# Side-chain swaps in a nanobody against an Enterobacteriaceae ATPase

The target is an ATPase from Enterobacteriaceae, possibly a single domain of it: MHQSGSVSLCRSAISVLVATALYSPIALASTVEYGETVDGVGLEKDIQLVYGTANNTKINPGGEQHIKEFGVSSNTEINGGYQYIEMNGTAEYSVLNDGYQIVQMGGAVNQTTLNNGVLQVYGARLAP

The starting nanobody, numbered sequentially like the target: QVQLVETGGGLVQPGGSLRLSCTASGFTFSNSFMNWVRQAPGKGLEWLSGIFPDGSNTYYADSVKGRFTISRDNAKNTLYLQMNSLQPDDTAVYFCAKNPDDDYVIVIGLEGIGYWGQGTQVTVSS

Predicted structure:
């Protein structure tokens, strides 16, 4: 019931506490654990933490994918959100149509297609 | 002081190939992220490809991926674009472009470009 608006109609004191919890704009986070693989996840106003493998993720406005140490993403479509590649994380075959791909120091990016949006690569000139 | 001079444009038949060159001066070429951009008649700028200072990573727009290859020779201060399988829709002025140097971040795409060459015309016509 995150997006439908039907939650906004709760009216008791318990409902006020529940509505207050639901009213707080907390991004939902999920974790792809080491050794696990997920496929085809869509991200809208939620966060995917990738220690394992994420294939065919779609990052829409408000969504974030964080590729953690030794995590791998493949064939990610970035359509208005953020993909972060942290130290020793890897993103392969990403397509950036809008939004951001951000390669932090020590992150690796292979074969990104940039149609629109912003690709930022940190620390690239500091490596000998 | 930054100077970028493109050469190698011209008229080519559909399916043909051209290699563009860009000779750089006025800065340390091997420190800079370099780009190719085109502008077709009556159209806006289209970012095509970029390459890391050391040549280690390359980036492409979908419209040219698989047909165009960016490369650099840092000893000759020269950037290249090999263009294969050219079609009439590839007709454009092609620009060599340089990002500002930054110790912390490389910004890739049109928003990252700070310096432009004067362009070379490529015309694909039967």
């Amino acid at each position: 019931m995150h997006q439908s608006g039907s939650v906004s109609l709760c009216r008791s004191a318990i409902s006020v506490l529940v509505a207050t919890a639901l009213y707080s704009p907390i991004a939902l986070a999920s974790t792809v654990e080491y050794g696990e693989t997920v496929d085809g996840v869509g991200l809208e106003k939620d966060i995917q933490l990738v220690y394992g493998t994420a294939n065919n993720t779609k990052i829409n406005p408000g969504g974030e994918q964080h590729i953690k140490e030794f995590g791998v993403s493949s064939n990610t479509e970035i359509n208005g959100g953020y993909q972060y590649i942290e130290m020793n994380g890897t993103a392969e075959y990403s397509v950036l149509n809008d939004g951001y791909q951000i390669v932090q120091m020590g992150g690796a990016v292979n074969q990104t297609t940039l149609n629109n949006g912003v690709l930022q690569v940190y620390g690239a000139r500091l490596a000998p | 002081q930054v100077q970028l001079v493109e050469t190698g444009g011209g008229l080519v038949q559909p399916g043909g190939s051209l290699r563009l060159s860009c000779t750089a001066s006025g800065f340390t070429f091997s420190n800079s992220f370099m780009n190719w951009v085109r502008q077709a008649p009556g159209k806006g700028l289209e970012w095509l490809s970029g390459i890391f200072p050391d040549g280690s990573n390359t980036y492409y727009a979908d419209s040219v991926k698989g047909r165009f290859t960016i490369s650099r020779d840092n000893a000759k201060n020269t950037l290249y674009l090999q263009m294969n399988s050219l079609q009439p829709d590839d007709t454009a002025v092609y620009f060599c472009a340089k990002n500002p140097d930054d110790d912390y971040v490389i910004v890739i795409g049109l928003e990252g470009i700070g310096y432009w060459g004067q362009g070379t015309q490529v015309t694909v016509s039967s």

All structures and binding changes here come from a structure prediction model, and none is measured at the bench.

## Trial 1: D101F, I106A, I108G

Against the starting design, our first incumbent, D101F with I106A and I108G is predicted to bind far worse. In the binder's CDR3, Ile106 and Ile108 make backbone hydrogen bonds with target Val121 and Leu119, much as one strand pairs with another. They also pack against target Ala124, Leu114 and Leu119, while binder Asp101 only grazes target Arg125.

The variant has no reliable docking. Alanine and glycine remove hydrophobic bulk, and glycine loosens the backbone, which plausibly undermines the pairing.

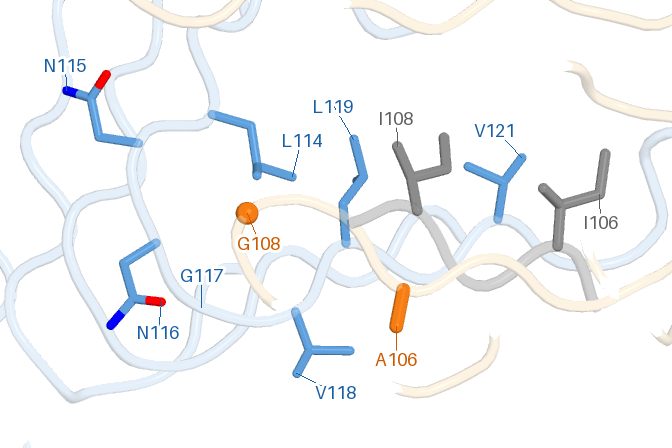
I106A and I108G laid onto the earlier pose, with old side chains gray, new ones orange, and target residues, including Leu114, Leu119 and Val121, blue. Throughout, dashed lines are the polar contacts of just the one model drawn; the discussion ignores those that don't recur across predictions.

## Trial 2: F52L, I106V

If you make F52L and I106V, predicted binding drops sharply. Binder Phe52, in CDR2, rests on target Val121 and Ala124, the same residues that binder Ile106 meets. Both swaps stay hydrophobic but are smaller, and the model can no longer place the binder with confidence. Trimming both may leave this shared patch underfilled.

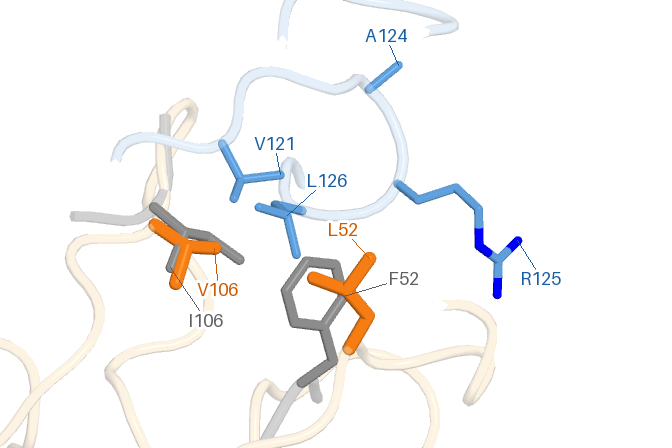
F52L and I106V beside target Val121, Ala124, Arg125 and Leu126.

## Trial 3: N31D, Y59L, D103E

The computed effect of N31D, Y59L and D103E is favorable, and all three enter the incumbent. In CDR2, Tyr59 packs against target Thr112 and Leu119, which the smaller leucine touches only lightly. Binder positions 31 (CDR1) and 103 (CDR3) lose their faint contacts with target Arg125 and Leu126, respectively.

Meanwhile the unchanged binder Glu111 gains packing on target Val118. Since the swapped residues lose contact, the benefit may come from a small resettling of the interface.

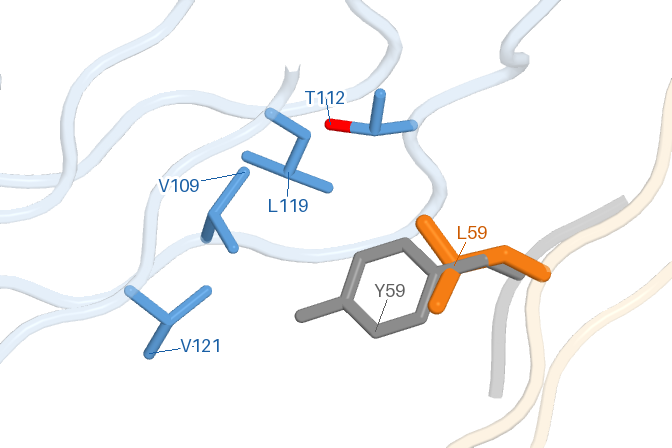
Y59L beside target Thr112, Leu119 and Val121.

## Trial 4: F52M, I106D, I108V

The model suggests that F52M, I106D and I108V leave affinity much lower than the incumbent's. Binder Phe52 only brushes target Val121 by now, but Ile106 and Ile108 still pair with the target strand and lean on its Ala124 and Leu119. No convincing complex emerges after the swaps. I suspect the cost of putting aspartate's charge on a nonpolar surface, although the other swaps may contribute.

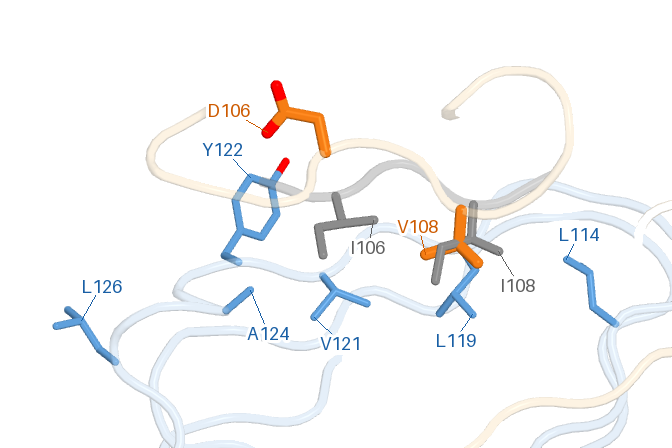
I106D and I108V near target Leu114, Leu119, Val121 and Ala124.

## Trial 5: N57E, D102N

On this prediction, N57E and D102N would make binding stronger, and both are carried forward. Binder position 57, in CDR2, has no consistent target contact before or after. In CDR3, Asn102 picks up a glancing contact with target Leu126 that aspartate lacks. A neutral amide may sit more comfortably beside leucine, but so light a touch hardly explains the gain.

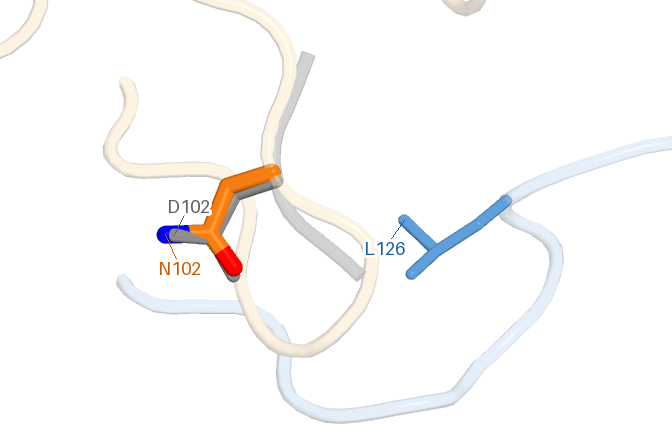
D102N beside target Leu126.

## Trial 6: D101Y, Y104D

Compared with the incumbent, D101Y with Y104D is predicted to bind better, so this variant takes over. Binder position 104 keeps its backbone hydrogen bond to target Gly123, a bond that does not require the ring. Binder position 101 has no settled contact as either residue. Elsewhere, binder Leu59 now packs against target Leu119, so these CDR3 swaps may act indirectly, through loop shape or seating.

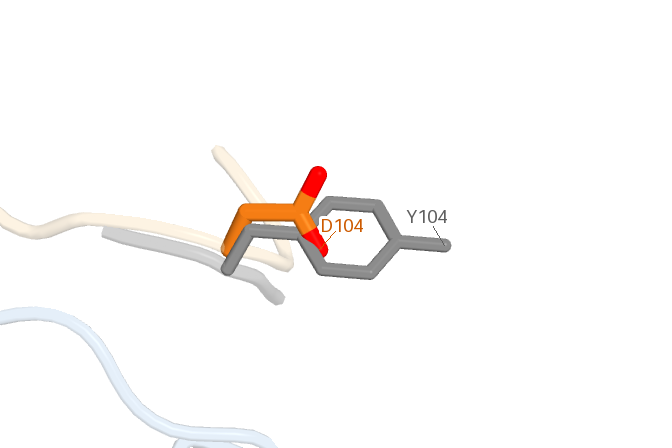
Y104D, with no target residue near enough to be drawn.

## Trial 7: D104Y, E111D

Make D104Y and E111D, and modelled binding falls steeply. In the incumbent, Asp104 bonds to the backbone of target Gly123 and Glu111 lies against target Val118; the variant's placement is uncertain. Aspartate is one methylene shorter than glutamate and may reach that valine poorly. Binder Tyr104 is tolerated in earlier designs, but those lack Tyr101, so the combination could also matter.

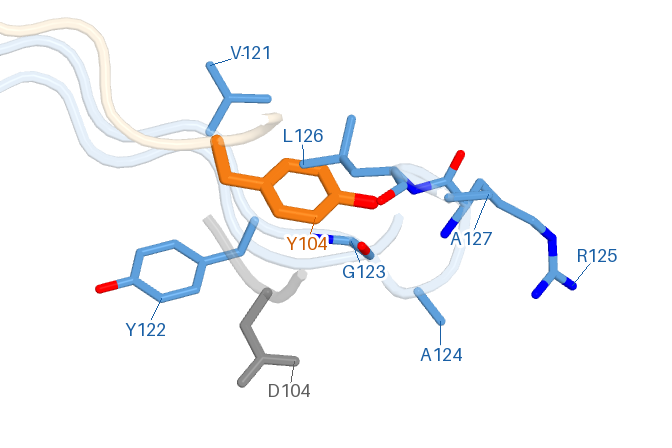
D104Y laid onto the earlier pose, near target Tyr122, Gly123 and Ala124.

## Trial 8: I106L, E111A

The predicted effect of I106L and E111A on binding is strongly unfavorable. Binder Leu106 keeps the backbone bond to target Val121, but Ala111 only skims target Val118, and binder Leu59 loses its packing on target Leu119. Keeping that hydrogen bond is evidently insufficient. The likely cost is looser side-chain fit, whether from the short alanine, leucine's different branching or both.

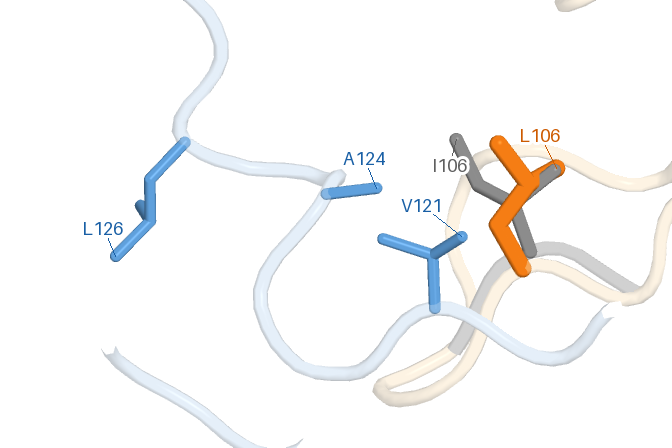
I106L beside target Val121, Ala124 and Leu126.

## Trial 9: I106A, I108G

The model puts affinity with I106A and I108G far below the incumbent's. These swaps again strip the binder residues that pair with target Val121 and Leu119, and again no dependable arrangement results. D101F is absent this time, so the pair is damaging by itself in this background. The isoleucines probably help hold CDR3 extended as well as supplying packing.

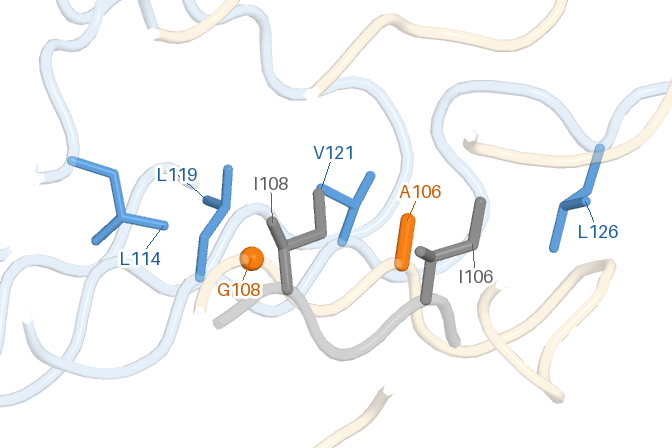
I106A and I108G near target Leu114, Leu119, Val121 and Leu126.

## Trial 10: D31E, L59D

By this prediction, D31E and L59D would weaken binding greatly. Binder Asp31 has no regular partner on the target, whereas Leu59 sits against target Thr112 and Leu119. The variant cannot be docked reliably. L59D is the likelier cause, since a site that accepts tyrosine or leucine now gets a small carboxylate that prefers water.

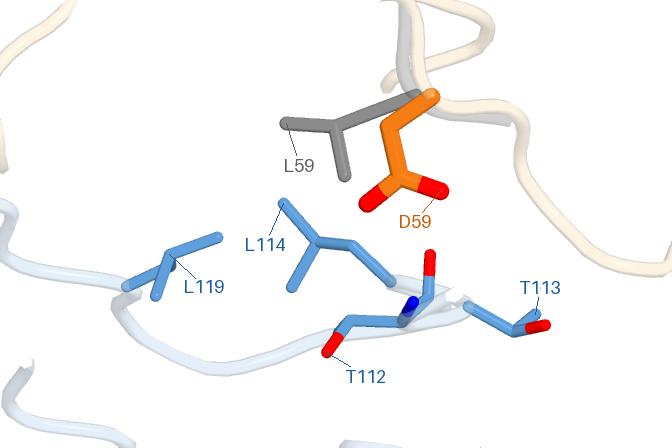
L59D laid onto the earlier pose, near target Thr112, Thr113, Leu114 and Leu119.

## Trial 11: D31N, E103L

Set against the incumbent, D31N with E103L comes out far worse in predicted binding. Neither Asp31 nor Glu103 of the binder holds a steady target contact, yet the model loses confidence in the complex, so contacts do not explain this result. Asn31 is tolerated in the starting design, which points tentatively to Leu103 or to losing both negative charges together.

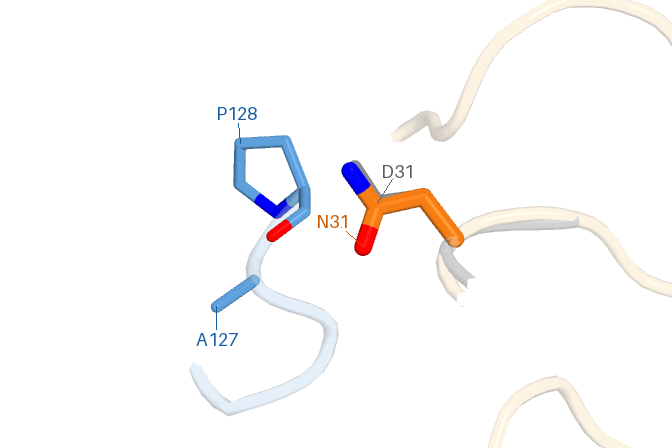
D31N laid onto the earlier pose, near target Ala127 and Pro128.

## Trial 12: Y101W, V107E, E111D

If you introduce Y101W, V107E and E111D, expected binding goes down. Unlike the tyrosine, binder Trp101 reaches the target, packing on its Ala127 and Pro128 and hydrogen bonding to the Ala127 backbone. Binder Val107 only grazes target Val118, Leu119 and Gln120, while Glu107 packs on the valine and hydrogen bonds to the glutamine.

Binder Asp111, however, keeps just a trace of glutamate's contact with target Val118. That loss, or having two acids near the same valine, may outweigh the new contacts.

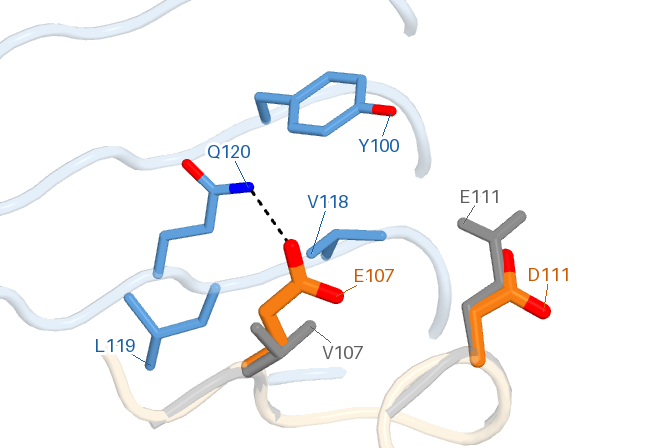
V107E and E111D beside target Tyr100, Val118, Leu119 and Gln120.

## Trial 13: Y101M, I108H

Together, Y101M and I108H have a very unfavorable computed effect on binding. Binder Tyr101 has no stable contact to lose, but Ile108 both pairs with and packs against target Leu119. The variant finds no trustworthy binding position. Histidine's flat, polar ring is probably a poor substitute for a branched hydrocarbon here.

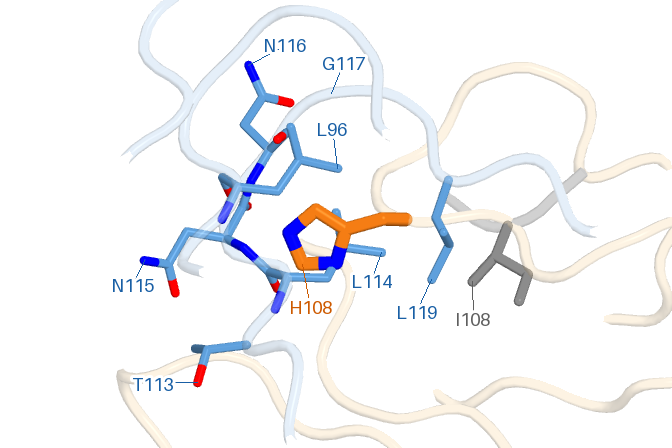
I108H laid onto the earlier pose, near target Leu96, Leu114 and Leu119.

## Trial 14: V105F, I108Q

The model suggests that V105F and I108Q leave affinity far lower than before. Binder Val105 lies against target Gln120 and Tyr122, on the opposite face of the strand from the target's Leu119, which binder Ile108 covers. Phenylalanine may crowd one face while glutamine brings a polar amide to the other. With no credible complex to inspect, I cannot separate the two.

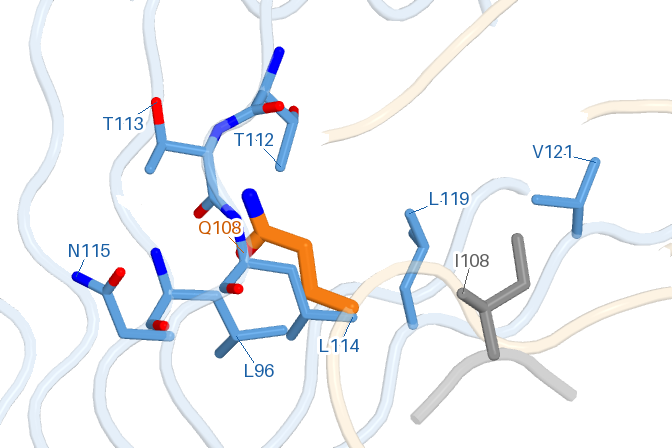
I108Q laid onto the earlier pose, near target Leu96, Leu114, Leu119 and Val121.

## Trial 15: I106V, G109T

On this prediction, I106V and G109T would make binding much weaker. Binder Ile106 pairs with target Val121, and Gly109 lightly touches target Leu114 and Gly117. After the swaps, the docking is unresolved. Threonine may not fit the space or backbone angles available to glycine, though I106V also features in the loss in trial 2.

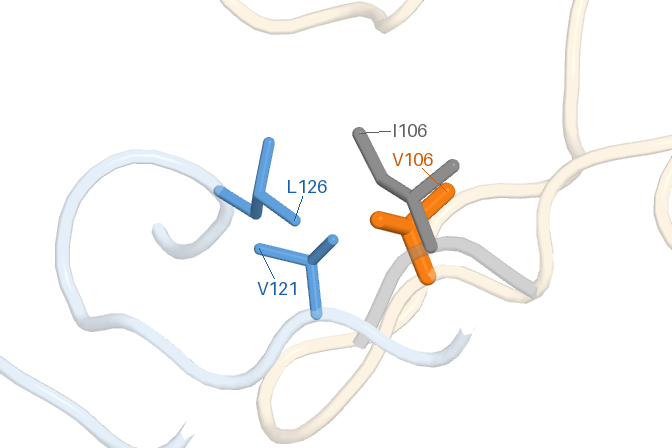
I106V beside target Val121 and Leu126.

## The best design and what this target wants

The incumbent from trial 6 is the best overall and is predicted to bind far better than the start, with a confidently modelled interface. It carries N31D, N57E, Y59L, D101Y, D102N, D103E and Y104D.

Its sequence: QVQLVETGGGLVQPGGSLRLSCTASGFTFSDSFMNWVRQAPGKGLEWLSGIFPDGSETLYADSVKGRFTISRDNAKNTLYLQMNSLQPDDTAVYFCAKNPYNEDVIVIGLEGIGYWGQGTQVTVSS

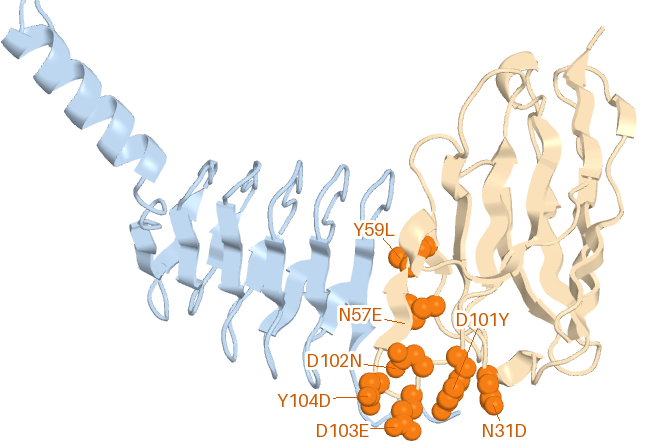
The final complex, with the target pale blue, the binder pale orange and side chains that differ from the start as orange spheres.

The predictions favor a CDR3 that runs along the target strand, with binder positions 104, 106 and 108 making backbone bonds to target Gly123, Val121 and Leu119. They favor keeping isoleucine at 106 and 108, a compact valine at 105 against target Gln120 and Tyr122, and glutamate's reach at 111 toward target Val118.

In CDR2, the favored design has an aromatic Phe52 on target Val121 and a hydrophobic Leu59 on target Thr112 and Leu119. The framework, untested here, holds a target loop: binder Trp47 packs on its Leu114, Tyr60 bonds to that leucine's backbone, and Asp62 and Lys65 hydrogen bond to target Asn115 and Thr113, respectively.

The predictions disfavor variants that shrink, reshape or add polarity to either isoleucine, shorten Glu111 or put aspartate at binder position 59, though none of these swaps is tested alone. The predicted gains come from leaving the central CDR3 residues intact and adjusting their surroundings, and extra contacts do not guarantee improvement.